Substitutions in a minibinder against the nitrile hydratase beta subunit

The target is the nitrile hydratase beta subunit from Enterobacterales.

Target sequence: MKPTSLKPGQRVVIAPEFGTEVERGTFIRRVPRYYGKPAYCIVRVDGYAGLHGEDDLGDTHYSDYAVSRRFQLEGKNNG

Starting binder sequence: DLRRRLAIRRMRREFRGKAREMAASPGMSEEQLRELDARLDRFGEAASRLREDPDVDDEGYSLLMTIVNRVSHFRARVALRARAAQ

The two are predicted to dock like this:
């Protein structure tokens, strides 16, 4: 899916690079490209909250490429 | 650059193996898990360093970011579990 079409609060399902276990999360925002740093998306992944302490909400960075190849909106099948 | 493409292909191959080891970790002894954690630390650092190369293409960058994410999250779970067991 297009990275720029995501809106804050949308639920996403993220296909794994290897294996079959998907991740689920909430899209927070896209950080656009800035002076040689590639753009990325921030997703609050359900299973990652608290891993680095109580203040860790599970925010995880994904590249635009990963969003285009591995993301789907939760519950969306046929478009 | 051929060197970068070969480095990315090597990282993808190694990640596939590391992903299998992480999936098998519930059956590991404490010593095996410590050894895996140390190898994951070095692997994640290598991915993080290569990710800083401005000439890495979009697919390579995505793979390296995925590696850093998966390694960081796995290692954090191991550390959290160890703290909870005390």

Every structure and every verdict on binding here comes from computation, not from measurement.

The first design changes binder arginine 16 to glutamine and is predicted to bind about as well as the starting sequence, which remains the current lead. Either side chain reaches from the first helix to rest against target Phe18, so this contact does not appear to need a positive charge.

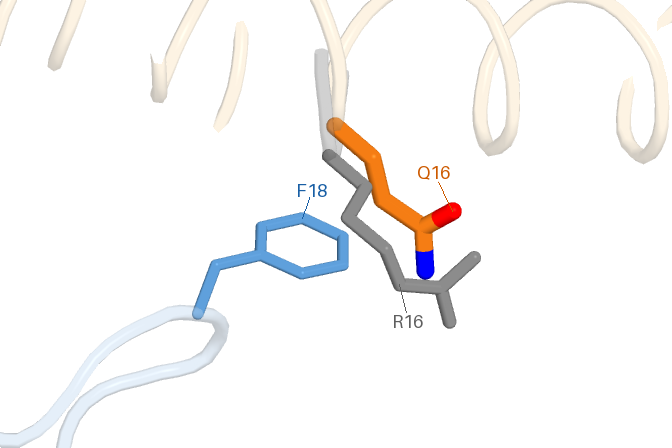
Arginine 16 to glutamine beside target Phe18, with the old side chain in gray, the new one in orange and target residues in blue. Dashes in these pictures mark polar contacts in a single prediction; a bond that most other predictions lack is treated as absent in the text.

Changing aspartate 58 to valine, in the binder's third helix, has a negative predicted effect. The aspartate lies against target Tyr65, whereas the valine meets target Pro38 and Ser63. The branched, nonpolar side chain may seat this end of the helix less favorably, and the substitution is dropped.

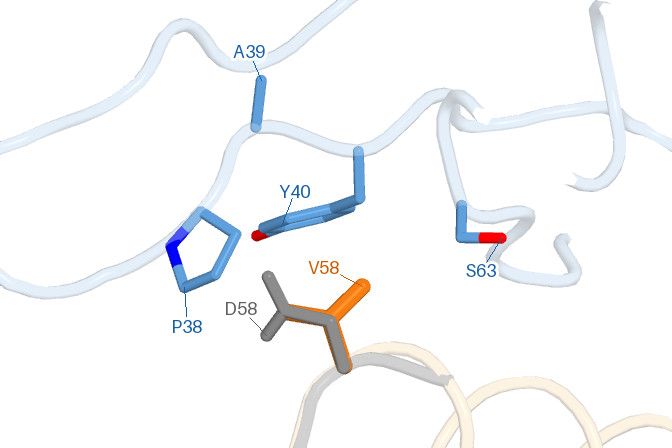
Aspartate 58 to valine near target Pro38, Ala39, Tyr40 and Ser63, with the old binder laid onto the new pose.

For glutamate 59 to valine, the predicted effect is neutral and the current lead stands. Valine preserves the contact with target Tyr65, although binder Asp58 no longer touches that residue. Losing the same contact is therefore unlikely to explain the previous result by itself.

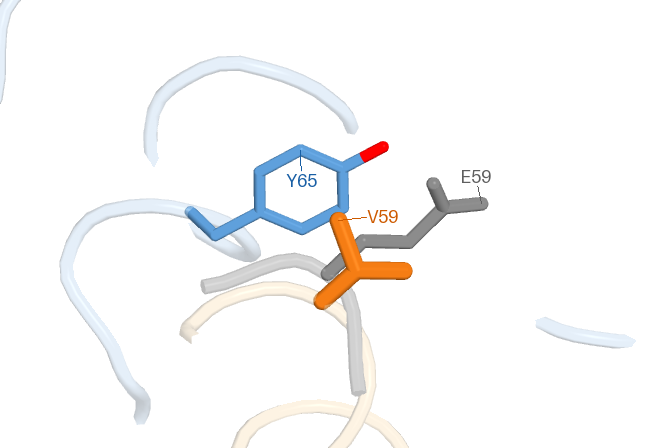
Glutamate 59 to valine beside target Tyr65.

A design changing glutamate 59 to serine is predicted to bind no better or worse, and is set aside. Even this small polar residue reaches target Tyr65, suggesting that neither the length nor the charge of glutamate matters much.

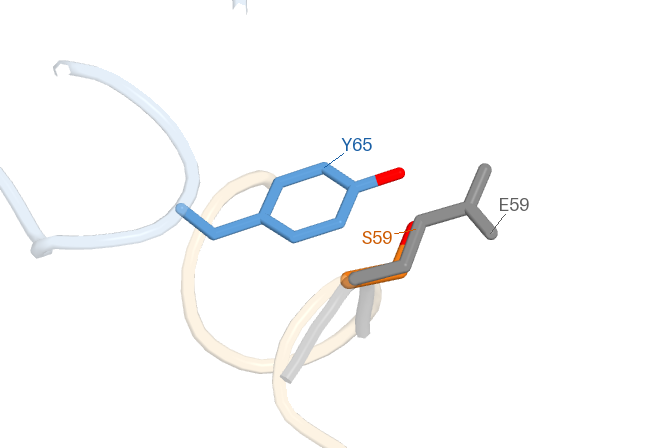
Glutamate 59 to serine beside target Tyr65.

With leucine 63 changed to lysine, the binder is predicted to bind worse. Leucine rests against Glu17 in a target loop, and lysine adds a salt bridge to it. However, binder Arg12 loses its own salt bridge to Glu17. The new charge seems to displace an existing partner instead of adding to it, and leucine stays.

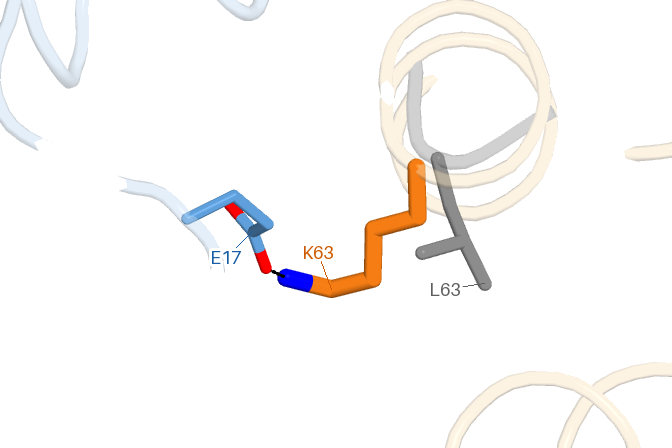
Leucine 63 to lysine beside target Glu17.

The substitution of methionine 65 to glutamate has a negative predicted effect and is not kept. Methionine lies across target His61, Tyr62 and Ser63. Glutamate gives up His61 and forms a hydrogen bond to the Ser63 backbone, while binder Ser62 loses its hydrogen bond to that residue. Exchanging one polar bond for another probably cannot repay the lost nonpolar contact and the cost of drawing a charge out of water.

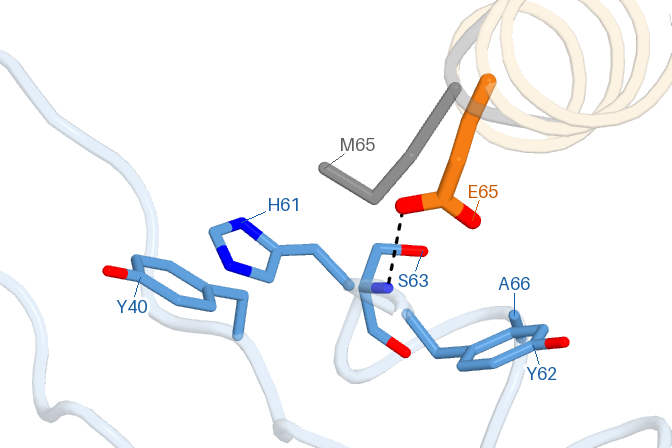
Methionine 65 to glutamate among target Tyr40, His61, Tyr62, Ser63 and Ala66.

In the binder's second helix, aspartate 41 to glutamate leaves predicted binding essentially unchanged. Neither residue makes a lasting contact with the target, and the charge is the same. The current lead is retained.

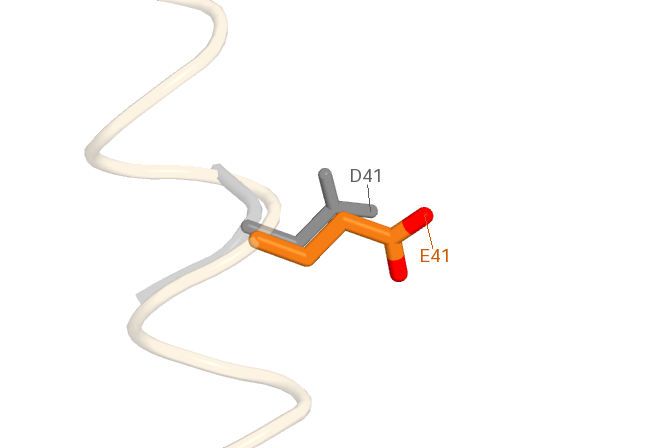
Aspartate 41 to glutamate, with no target residue near enough to draw.

The design changing alanine 76 to threonine is predicted to bind worse. Alanine fits against Leu51 and His52 in a target loop. Threonine keeps Leu51 and makes a hydrogen bond to His52, but binder His73 parts from target Thr60, and binder Arg77 from Leu51. The larger, branched side chain may disturb its neighbors' fit, and alanine remains.

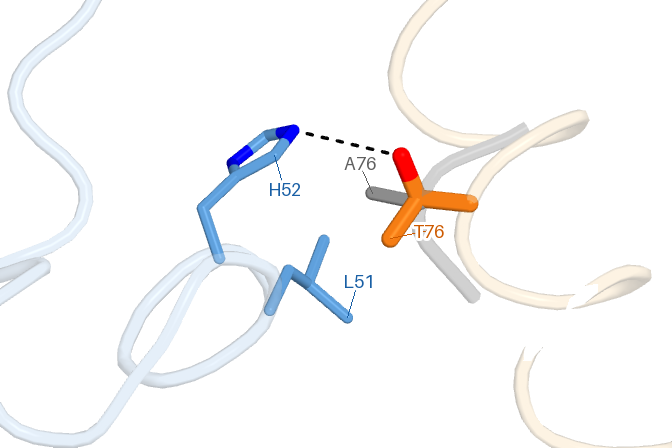
Alanine 76 to threonine beside target Leu51 and His52.

For leucine 63 to arginine, the predicted effect is strongly negative. The complex cannot be modelled reliably, so there are no new contacts to compare with leucine's contact with target Glu17. Taken with the lysine design, the result suggests that a long, positively charged side chain is unsuitable here, despite the nearby acid. Leucine is kept.

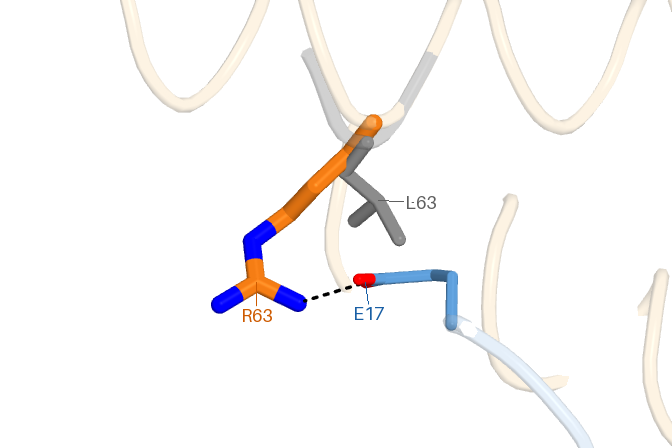
Leucine 63 to arginine, shown with target Glu17.

Changing arginine 12 to isoleucine gives a design that is predicted to bind worse and is discarded. The salt bridge to target Glu17 disappears, and isoleucine meets target Phe18 instead. Binder Thr66 and Ile67 also reach Phe18, while binder Arg16 leaves it. As with lysine at position 63, new contacts around the ring apparently fail to make up for the Arg12 salt bridge.

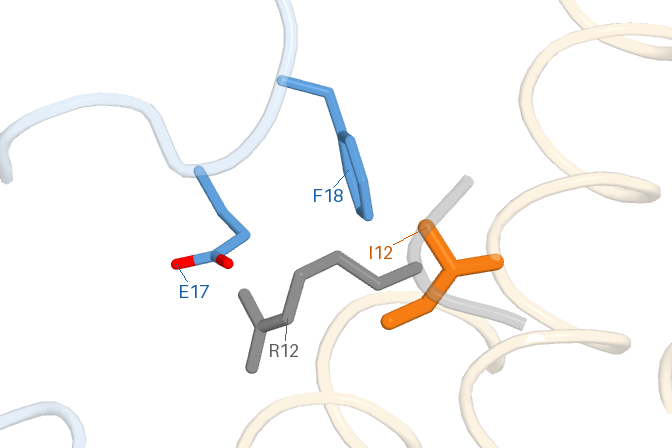
Arginine 12 to isoleucine near target Glu17 and Phe18.

Glutamate 59 to isoleucine has a neutral predicted effect, leaving the current lead in place. Like valine, isoleucine maintains the contact with target Tyr65 while binder Asp58 loses it. Acidic, small polar and branched nonpolar residues thus all seem acceptable at position 59.

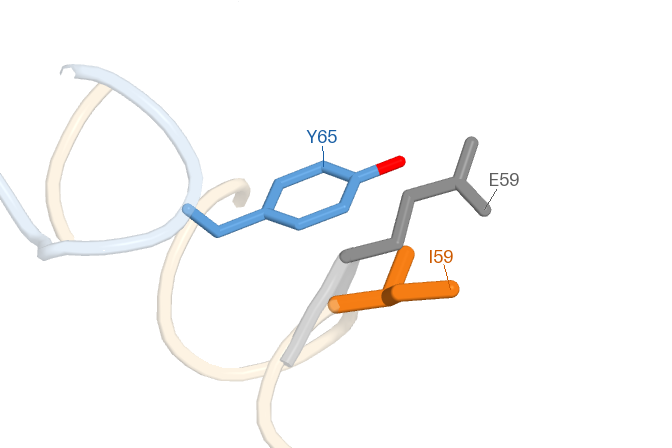
Glutamate 59 to isoleucine beside target Tyr65.

The design changing histidine 73 to isoleucine is predicted to bind far better and becomes the current lead. From the third helix, histidine touches target Tyr48, Leu51 and Thr60, whereas isoleucine touches only Tyr48 and Leu51. The gain probably lies in the quality of the fit. A compact aliphatic side chain suits an aromatic ring and a leucine, and has no polar nitrogens to strip of water. The following designs carry Ile73.

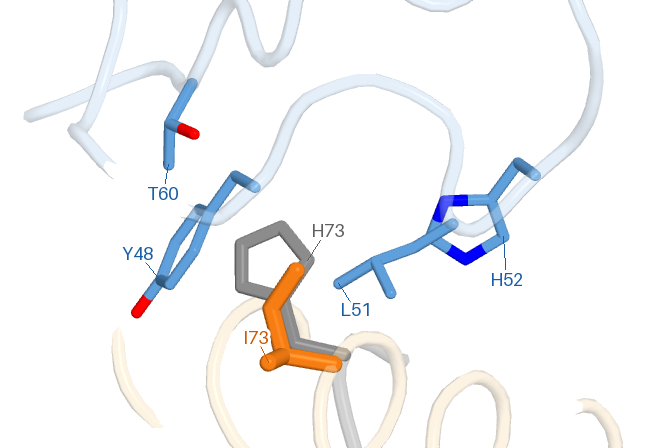
Histidine 73 to isoleucine among target Tyr48, Leu51, His52 and Thr60.

One helical turn along, arginine 77 to isoleucine has a negative predicted effect. Arginine lies against target Leu51, but isoleucine finds no persistent partner, and contacts around target Glu17 and Phe18 also rearrange. Reach seems to matter more than hydrophobicity here, and arginine stays.

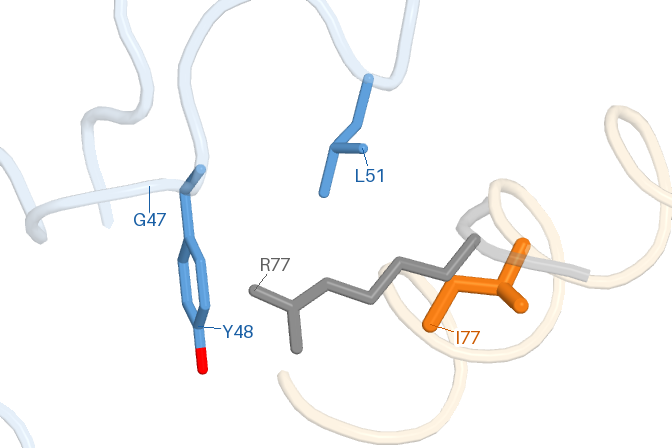
Arginine 77 to isoleucine near target Gly47, Tyr48 and Leu51.

With alanine 24 changed to arginine, the binder is predicted to bind much as before. This position in the first helix does not consistently engage the target with either residue, so the added charge appears to have nothing to act on. It is not carried forward.

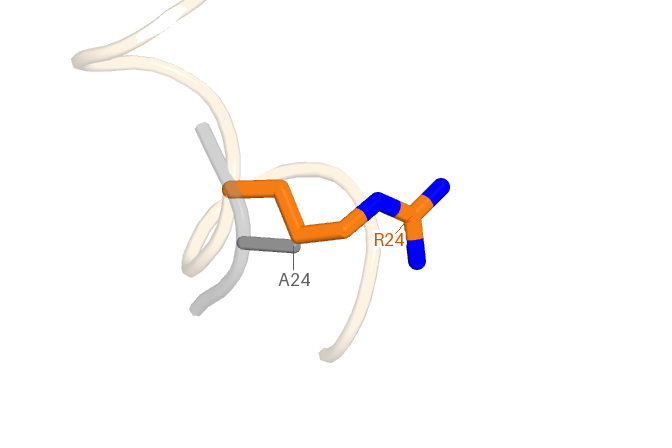
Alanine 24 to arginine, with no target residue near enough to draw.

The predicted effect of isoleucine 73 to phenylalanine is strongly negative, and isoleucine is retained. Both residues contact target Tyr48 and Leu51, although a backbone hydrogen bond between binder Ser72 and target His52 is lost. The contacts alone do not explain so large a change. Since histidine also fares much worse than isoleucine, the site may accommodate a branched aliphatic shape more readily than a rigid, flat ring.

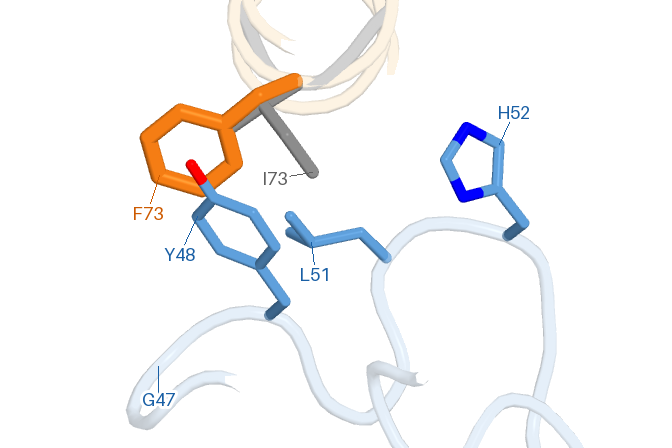
Isoleucine 73 to phenylalanine among target Gly47, Tyr48, Leu51 and His52.

Changing leucine 80 to arginine has a neutral predicted effect, and the current lead stands. Leucine sits against target Leu51, which arginine only grazes. This contact, toward the end of the third helix, appears to contribute little.

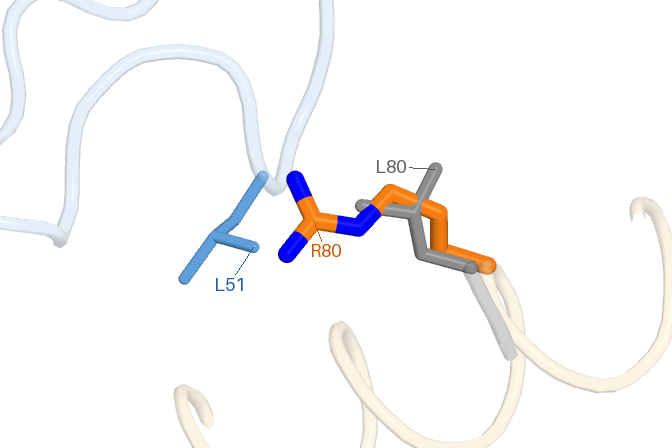
Leucine 80 to arginine beside target Leu51.

A design changing alanine 76 to tyrosine is predicted to bind far worse. Tyrosine touches target Gly50 and Leu51 and hydrogen bonds to the backbone of Ala49 and Gly50, but gives up alanine's contact with target His52. Binder Ser72 also loses its hydrogen bonding to His52, and binder Ile73 separates from Leu51. As with threonine, added bulk seems to disrupt more than the new bonds repay, and alanine is kept.

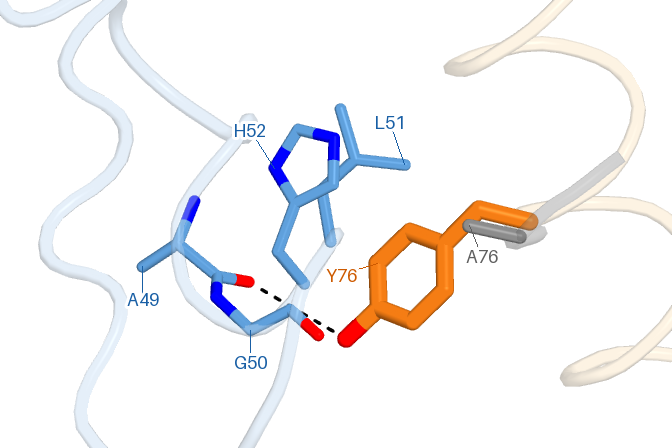
Alanine 76 to tyrosine near target Ala49, Gly50, Leu51 and His52.

Changing binder arginine 70 to leucine has a positive predicted effect, and this design becomes the current lead. Arginine only brushes target Glu23, while leucine lightly touches target Phe18 and Tyr48. Binder Ala19 and Leu63 gain contact with Phe18, and binder Thr66 with target Glu17. A nonpolar residue near these aromatic rings may let the surrounding interface settle more closely. Binder Phe15 leaves Glu17, and the backbone hydrogen bond between binder Ser72 and target His52 is lost, so neither interaction seems essential.

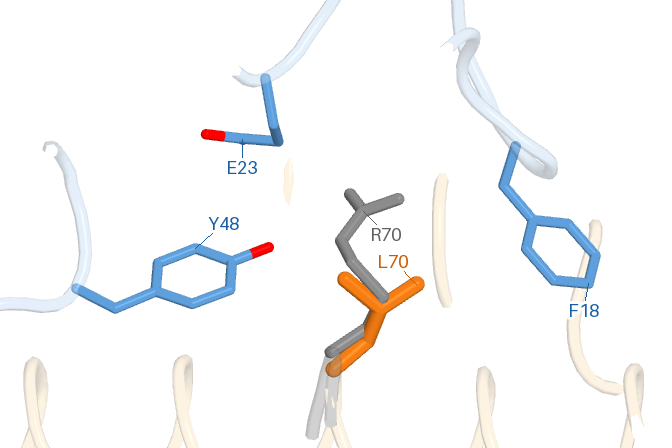
Binder arginine 70 to leucine near target Phe18, Glu23 and Tyr48.

The best design overall combines histidine 73 to isoleucine with arginine 70 to leucine. It is predicted to bind far better than the starting binder, and its interface is modelled with confidence.

Final binder sequence: DLRRRLAIRRMRREFRGKAREMAASPGMSEEQLRELDARLDRFGEAASRLREDPDVDDEGYSLLMTIVNLVSIFRARVALRARAAQ

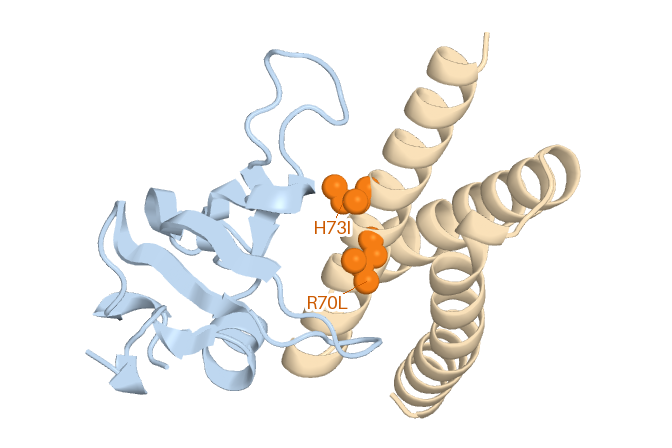
The final complex, with the target in pale blue, the binder in pale orange and the substituted side chains, Leu70 and Ile73, as orange spheres.

Against this target, the predictions favor a binder whose third helix carries most of the interface and presents aliphatic side chains to the target's nonpolar residues. The clearest preference is for isoleucine at binder position 73, against target Tyr48 and Leu51, followed by leucine at position 70, near target Phe18 and Tyr48. Beside Leu51, they favor a small alanine at binder position 76 and a long arginine at 77, which in the final model also hydrogen bonds to the backbone of target Gly47.

They also favor keeping binder Arg12 paired with target Glu17, along with binder Asp58, Leu63 and Met65. In the final model, binder Ser62, Thr66, Asn69 and Ser72 hydrogen bond to target Ser63, Arg70, the His61 backbone and His52, respectively, though no design tests these residues directly. Binder positions 16, 24, 41, 59 and 80 tolerate the substitutions tried.

The predictions disfavor rings at binder position 73, added bulk at 76, positive charge at 63, negative charge at 65, and branched nonpolar replacements at 12, 58 and 77. A new hydrogen bond or salt bridge is not expected to help when it displaces interactions that its neighbors already make.